Mutating a nanobody against a Lysobacter polyhydroxyalkanoic acid synthase

Target sequence, possibly one domain of the enzyme: MSHIHLRHAHTFDDAKARAAIDEIAQKLADKLGVVTQWEGNALNFQRSGVQGKIIMHPGELEIDAKLGMLFSAMKSTVESELKRILKDKF

Starting nanobody: EVQLVESGGGLVQPGGSLRLSCAASGFTYYDAIVAWFRQAPGKEREGVSGINLDDGRTYYADSVKGRFTISSDNAKNTVYLQMNSLRPEDTAVYYCARLVFIPGPDGDKFLREYWGKGTLVTVSS

The target site is mostly helical, comprising Lys27, Asp30 to Leu32, Met69 to Met74, Thr77, Val78, Glu81 and Arg84, with Arg47 on a strand. Numbering is sequential along each chain, not by an antibody scheme.

All structures and binding effects here are a prediction model's estimates, and none has been measured. Each design mutates the baseline, the best nanobody so far, and its mutations carry forward only if it becomes the new baseline. The starting nanobody has no reliable placement on the target, so its contacts are unknown.

1. Problem: True or false: Arg57→Trp, in CDR2, strengthens predicted binding. Solution: False; it is essentially unchanged. The indole settles against target Ala73, but so small a hydrophobic contact probably adds little. The baseline stays.

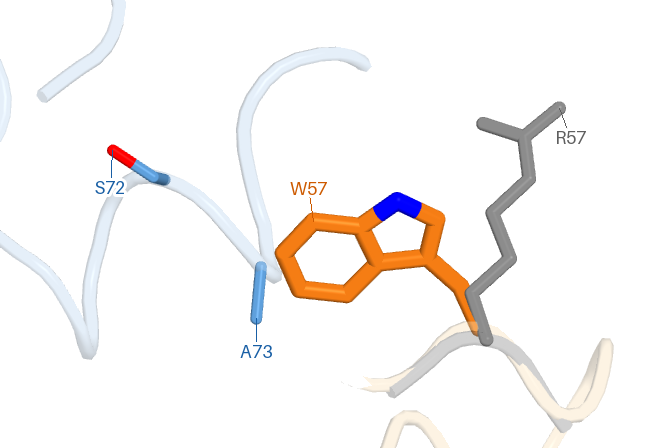
Arg57→Trp beside target Ser72 and Ala73, with the old binder overlaid on the new pose, the old side chain gray, the new one orange and target residues blue. Dashes in these pictures mark polar contacts in a single prediction; a bond that most other predictions lack is treated as absent in the text.

2. Problem: Is complex formation favoured or disfavoured by Ile33→Tyr in CDR1 with Leu99→Val in CDR3? Solution: Neither, by prediction. Tyr33 hydrogen-bonds to the backbone of target Met69 and touches Met69, Leu70, Ala73 and Met74, while Val99 meets target Leu70, Phe71 and Met74. These greasy partners look suitable, so the contacts leave the flat result unexplained.

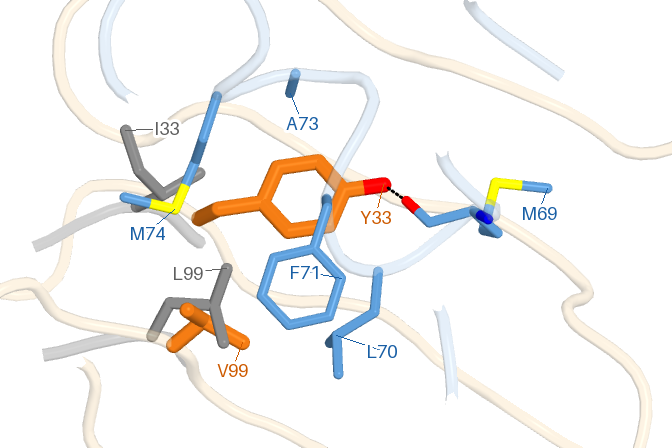
Ile33→Tyr and Leu99→Val with target Met69, Leu70, Phe71, Ala73 and Met74.

3. Problem: Suppose the baseline acquires Ile33→Trp, plus Ala97→Gly and Lys109→His in CDR3. Which way does predicted binding move? Solution: Downward, most likely. No dependable pose emerges to show which mutation is responsible, and all are dropped.

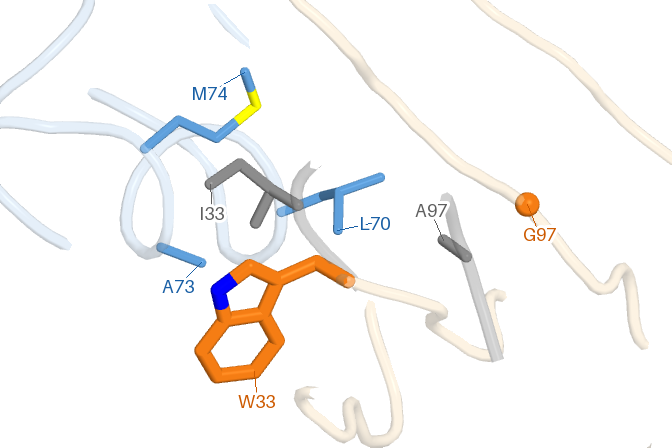
Ile33→Trp and Ala97→Gly, shown with target Leu70, Ala73 and Met74.

4. Problem: True or false: Leu99→Val alone tightens predicted binding. Solution: False; it hardly moves. The shortened side chain leaves the placement uncertain, suggesting that the pose in design 2 depends on Tyr33.

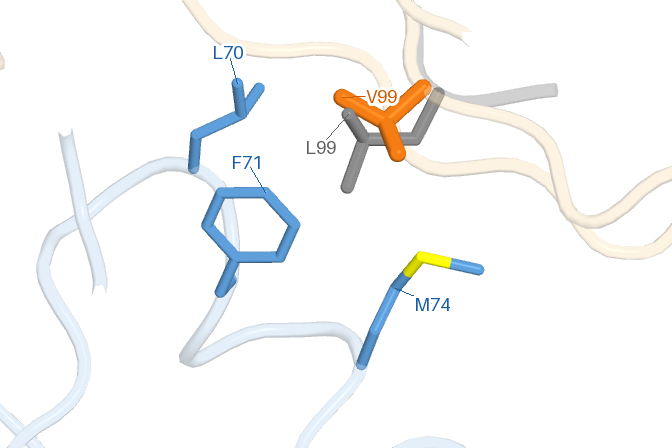
Leu99→Val, shown with target Leu70, Phe71 and Met74.

5. Problem: Do Ile33→Met, Arg57→Thr and, in CDR3, Leu111→Arg together favour or disfavour the complex? Solution: They are predicted to disfavour it. Positive charge moves from CDR2 to CDR3, but without a trustworthy pose the cause remains open. The baseline stays.

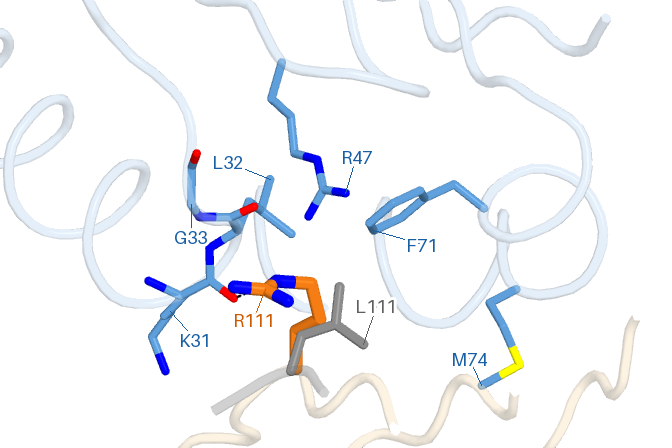
Leu111→Arg, shown with target Lys31, Leu32, Arg47, Phe71 and Met74.

6. Problem: If the baseline gains Tyr59→Leu in CDR2, where does modelled binding go? Solution: Probably nowhere. Leu59 rests against target Met69 and Ala73, a sensible nonpolar match that is apparently insufficient by itself.

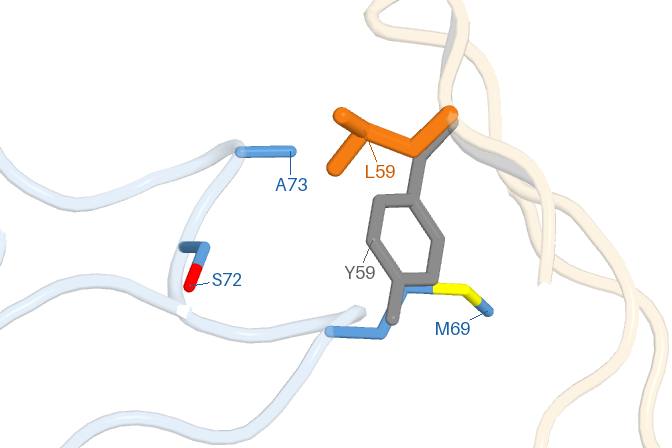
Tyr59→Leu near target Met69, Ser72 and Ala73, with the old binder overlaid on the new pose.

7. Problem: True or false: Asp108→Leu, in CDR3, improves predicted binding. Solution: False; it stays about level. Trading this charge for a hydrophobic side chain yields no settled pose, and the starting nanobody remains the baseline.

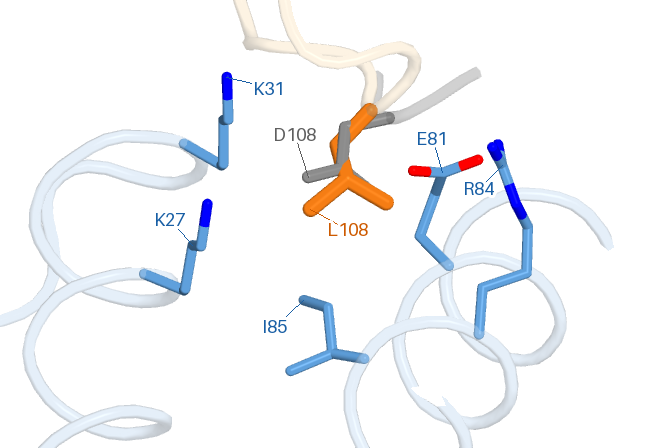
Asp108→Leu near target Lys27, Lys31, Glu81 and Arg84, with the old binder overlaid on the new pose.

8. Problem: Is association favoured or disfavoured by Gly50→Asn in CDR2 with Leu99→Glu? Solution: Disfavoured, in the model. If position 99 faces the greasy patch seen in design 2, burying a carboxylate there could be costly. With two mutations and no reliable pose, that is conjecture.

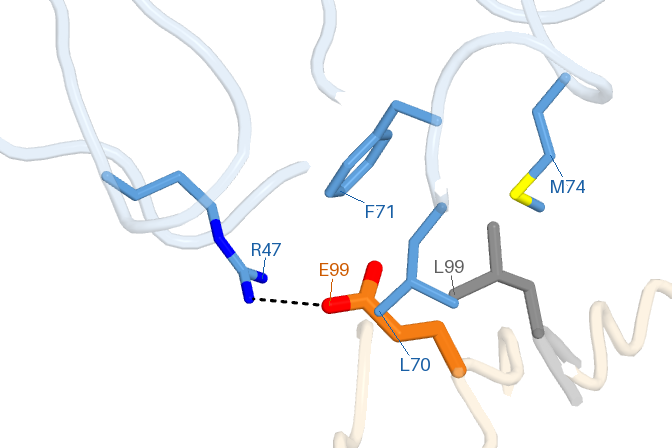
Leu99→Glu, shown with target Arg47, Leu70, Phe71 and Met74.

9. Problem: Imagine the baseline with Ile33→Val and, in CDR2, Asn52→Lys. Which direction does predicted binding take? Solution: Upward, and this design becomes the baseline. The nanobody now has a defined pose, with Val33 against target Leu70, Ala73 and Met74, and Lys52 against Ala73. A compact valine and lysine's hydrocarbon stem plausibly suit this nonpolar surface, though their shares cannot be separated.

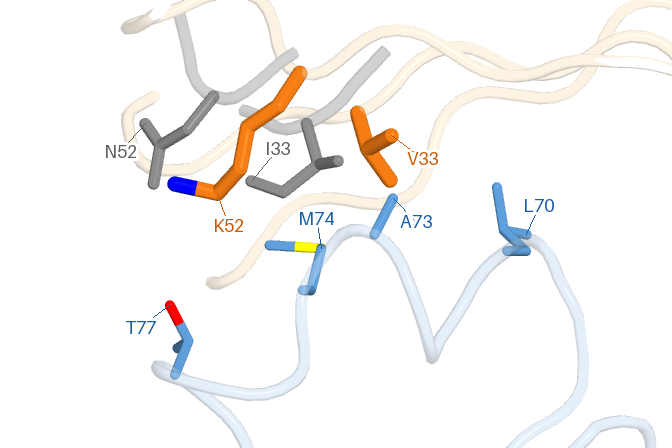
Ile33→Val and Asn52→Lys with target Leu70, Ala73, Met74 and Thr77.

10. Problem: Binder Asp108 forms salt bridges with target Lys31 and Arg84. True or false: Asp108→Gly strengthens predicted binding. Solution: True, by a large margin, giving a new baseline. Gly108 only grazes target Lys31, Glu81 and Arg84, but binder Asp106 now pairs with target Lys27 and Lys31. Glycine's flexibility may let the loop present this other aspartate more favourably. Leucine in design 7 offers no such freedom, though it is tested in a different background.

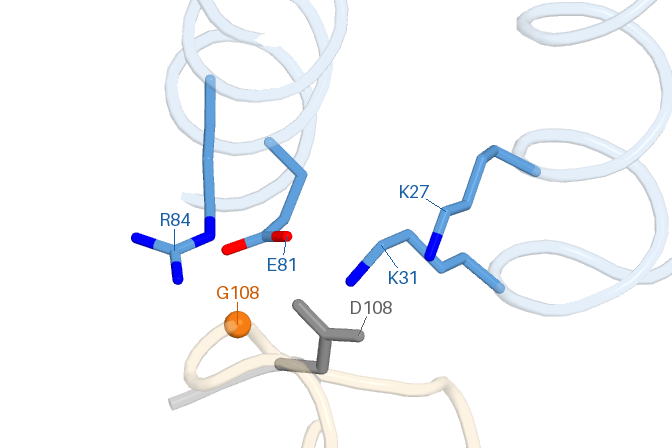
Asp108→Gly with target Lys27, Lys31, Glu81 and Arg84.

11. Problem: Binder Val34 in CDR1 and Gly104 in CDR3 make no lasting target contact, while Phe110 in CDR3 lies against target Asp30 and Lys31. Do Val34→Met, Gly104→Thr and Phe110→Ala favour or disfavour the complex? Solution: They favour it in the prediction, and all three enter the baseline. Thr104 hydrogen-bonds to target Lys31, Ala110 touches only Lys31, and Met34 stays off the interface. Binder Val33 loses target Ala73, and binder Leu99 loses target Phe71. Small or polar residues may suit this charged edge better than an aromatic ring, but no mutation is isolated.

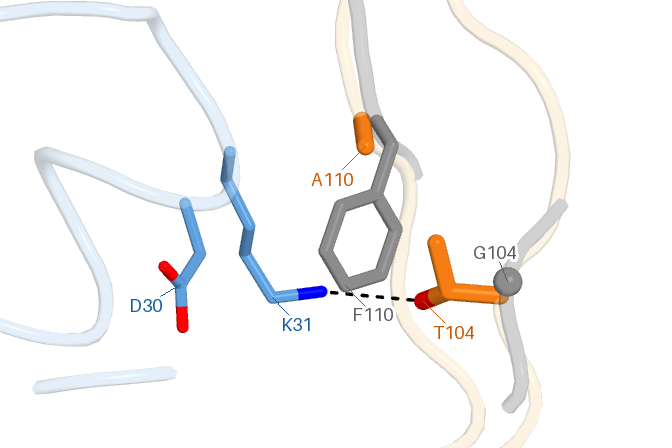
Phe110→Ala and Gly104→Thr with target Asp30 and Lys31.

12. Problem: Binder Val33 touches target Met74, and Thr104 hydrogen-bonds to target Lys31. Where would Val33→Ile with Thr104→Gln send predicted binding? Solution: Probably nowhere, so the baseline holds. Ile33 adds target Ala73, Gln104 has no steady partner, and binder Lys109 loses its backbone hydrogen bond to target Lys31. Either gains and losses cancel, or neither Val33 nor Thr104 is essential.

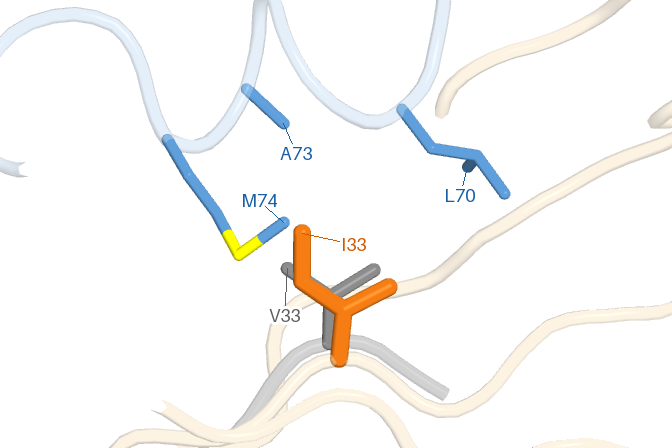
Val33→Ile with target Leu70, Ala73 and Met74.

13. Problem: Binder Tyr59 leans on target Met69 and Ala73, and Gly107 in CDR3 brushes target Arg84. True or false: Tyr59→Asp with Gly107→Ala strengthens predicted binding. Solution: False; it weakens, and both are dropped. Asp59 keeps only Met69 and Ala107 still skims Arg84, although binder Leu99 regains target Phe71. A short, charged side chain on a nonpolar patch is the likelier culprit, but lost flexibility at 107 could contribute.

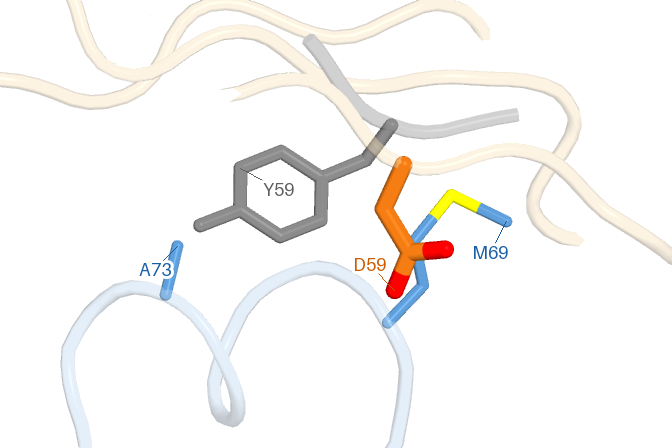
Tyr59→Asp with target Met69 and Ala73.

14. Problem: Binder Gly50 grazes target Leu70, and Gly107 grazes target Arg84. Binder Leu111 touches target Phe71 and shares a backbone hydrogen bond with Lys31. Is the complex favoured or disfavoured by Gly50→Ser, Gly107→Tyr and Leu111→Val? Solution: Neither, as modelled. Ser50 meets target Met69, Tyr107 stays marginal, and Val111 keeps the old contacts and adds target Leu32. Binder Val33 gains target Leu70 and Ala73, Leu99 swaps target Met74 for Phe71, and Lys109 loses its bond to target Lys31. The reshuffling seems to even out, and the baseline stays.

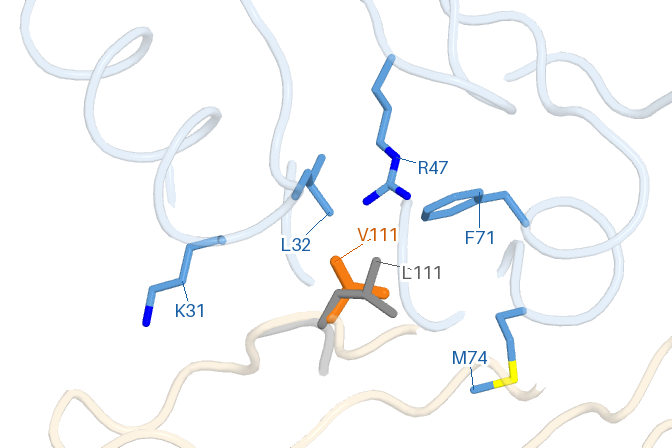
Leu111→Val with target Lys31, Leu32, Arg47, Phe71 and Met74.

15. Problem: The backbone of binder Lys109 hydrogen-bonds to target Lys31 and Glu81. If the baseline acquires Lys109→Arg, how does predicted binding move? Solution: It stays about flat, and lysine is retained. Arg109 keeps the backbone bond to Glu81, loses the other, and lies along target Thr77 and Glu81. Neither side chain forms a salt bridge, so exchanging one cation for another plausibly matters little.

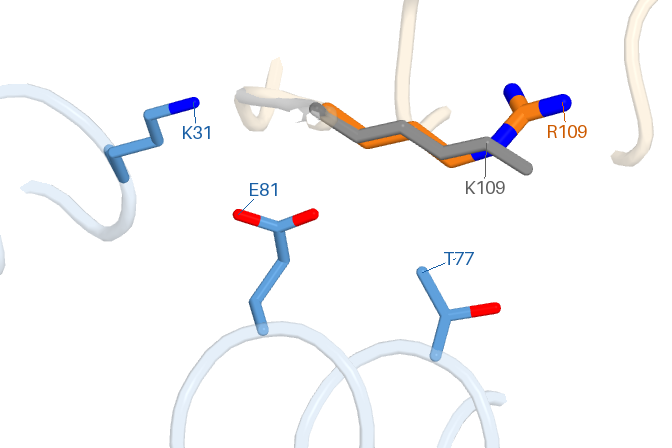
Lys109→Arg with target Lys31, Thr77 and Glu81.

16. Problem: Binder Tyr59 contacts target Met69 and Ala73, while Leu111 contacts target Phe71 and the Lys31 backbone. True or false: Tyr59→Leu with Leu111→Tyr strengthens predicted binding. Solution: True, and both join the baseline. Leu59 keeps the same partners, while Tyr111 keeps the old contacts and also reaches target Leu32, Arg47 and Met74. Binder Arg57 gains a hydrogen bond to the target Ser72 backbone, and Lys109 loses its bond to target Lys31. The ring's wider coverage is the likelier source of the gain, especially as Tyr59→Leu is neutral in design 6, albeit on an earlier baseline.

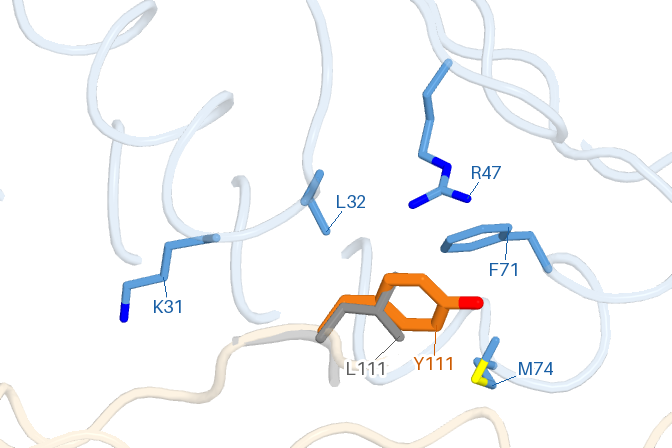
Leu111→Tyr with target Lys31, Leu32, Arg47, Phe71 and Met74.

17. Problem: In CDR3, Phe101 nestles among target Leu32, Phe71, Met74, Thr77 and Val78, and Glu113 forms a salt bridge with target Arg47. Do Phe101→Tyr and Glu113→Gln favour or disfavour the complex? Solution: They strongly disfavour it in the prediction. Tyr101 loses Phe71 and Val78, and Gln113 holds Arg47 with only a hydrogen bond. Binder Arg57 loses its bond to target Ser72, and Lys109 no longer lies against target Glu81. A hydroxyl in a greasy pocket and a broken ion pair could each be costly, and this design cannot separate them.

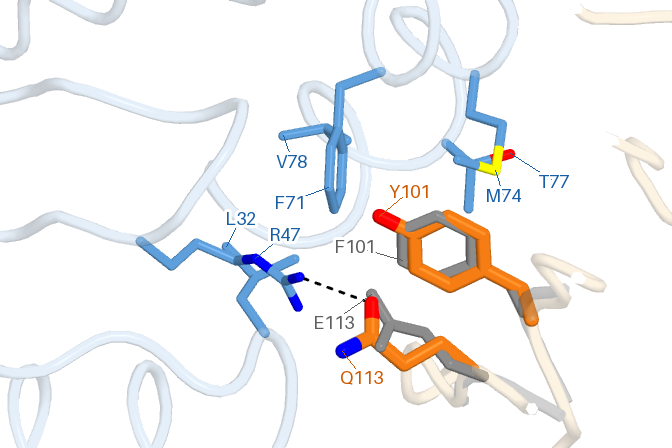
Phe101→Tyr and Glu113→Gln with target Leu32, Arg47, Phe71, Met74, Thr77 and Val78.

Design 16 is the best overall, with a confidently modelled interface and far better predicted binding than the start. It carries Ile33→Val, Val34→Met, Asn52→Lys, Tyr59→Leu, Gly104→Thr, Asp108→Gly, Phe110→Ala and Leu111→Tyr.

Final nanobody: EVQLVESGGGLVQPGGSLRLSCAASGFTYYDAVMAWFRQAPGKEREGVSGIKLDDGRTLYADSVKGRFTISSDNAKNTVYLQMNSLRPEDTAVYYCARLVFIPTPDGGKAYREYWGKGTLVTVSS

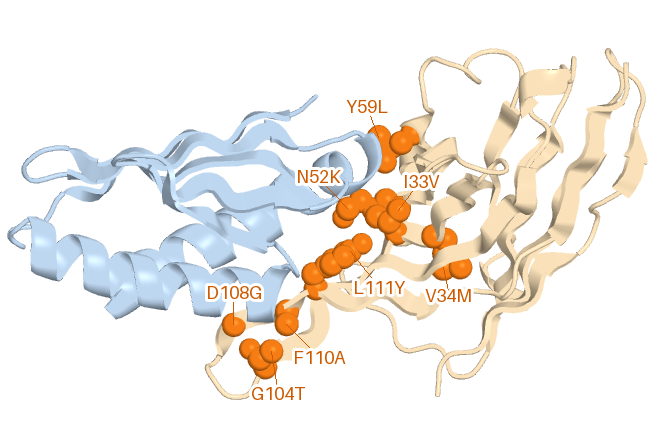
The final complex, with the target pale blue, the binder pale orange and side chains that differ from the start as orange spheres.

The predictions favour a binder that covers this target's hydrophobic centre and complements its charged rim. Binder Phe101 and Tyr111 supply aromatic rings against target Leu32, Phe71 and Met74. Nonpolar binder residues Val33, Ala35, Phe37, Leu59 and Leu99 cover target Met69, Leu70, Ala73 and Met74, with Lys52 and Arg57 flanking Ala73.

At the rim, the models favour acidic binder residues at 106, for target Lys27 and Lys31, and at 113, for target Arg47. Backbone hydrogen bonds tie binder positions 107, 109 and 111 to target Arg84, Glu81 and Lys31, respectively. Glycine at 108 has the clearest support of any single mutation. The changes to avoid, each seen only in combination, are acids at 59 or 99, a hydroxyl on the ring at 101, and loss of the charge at 113.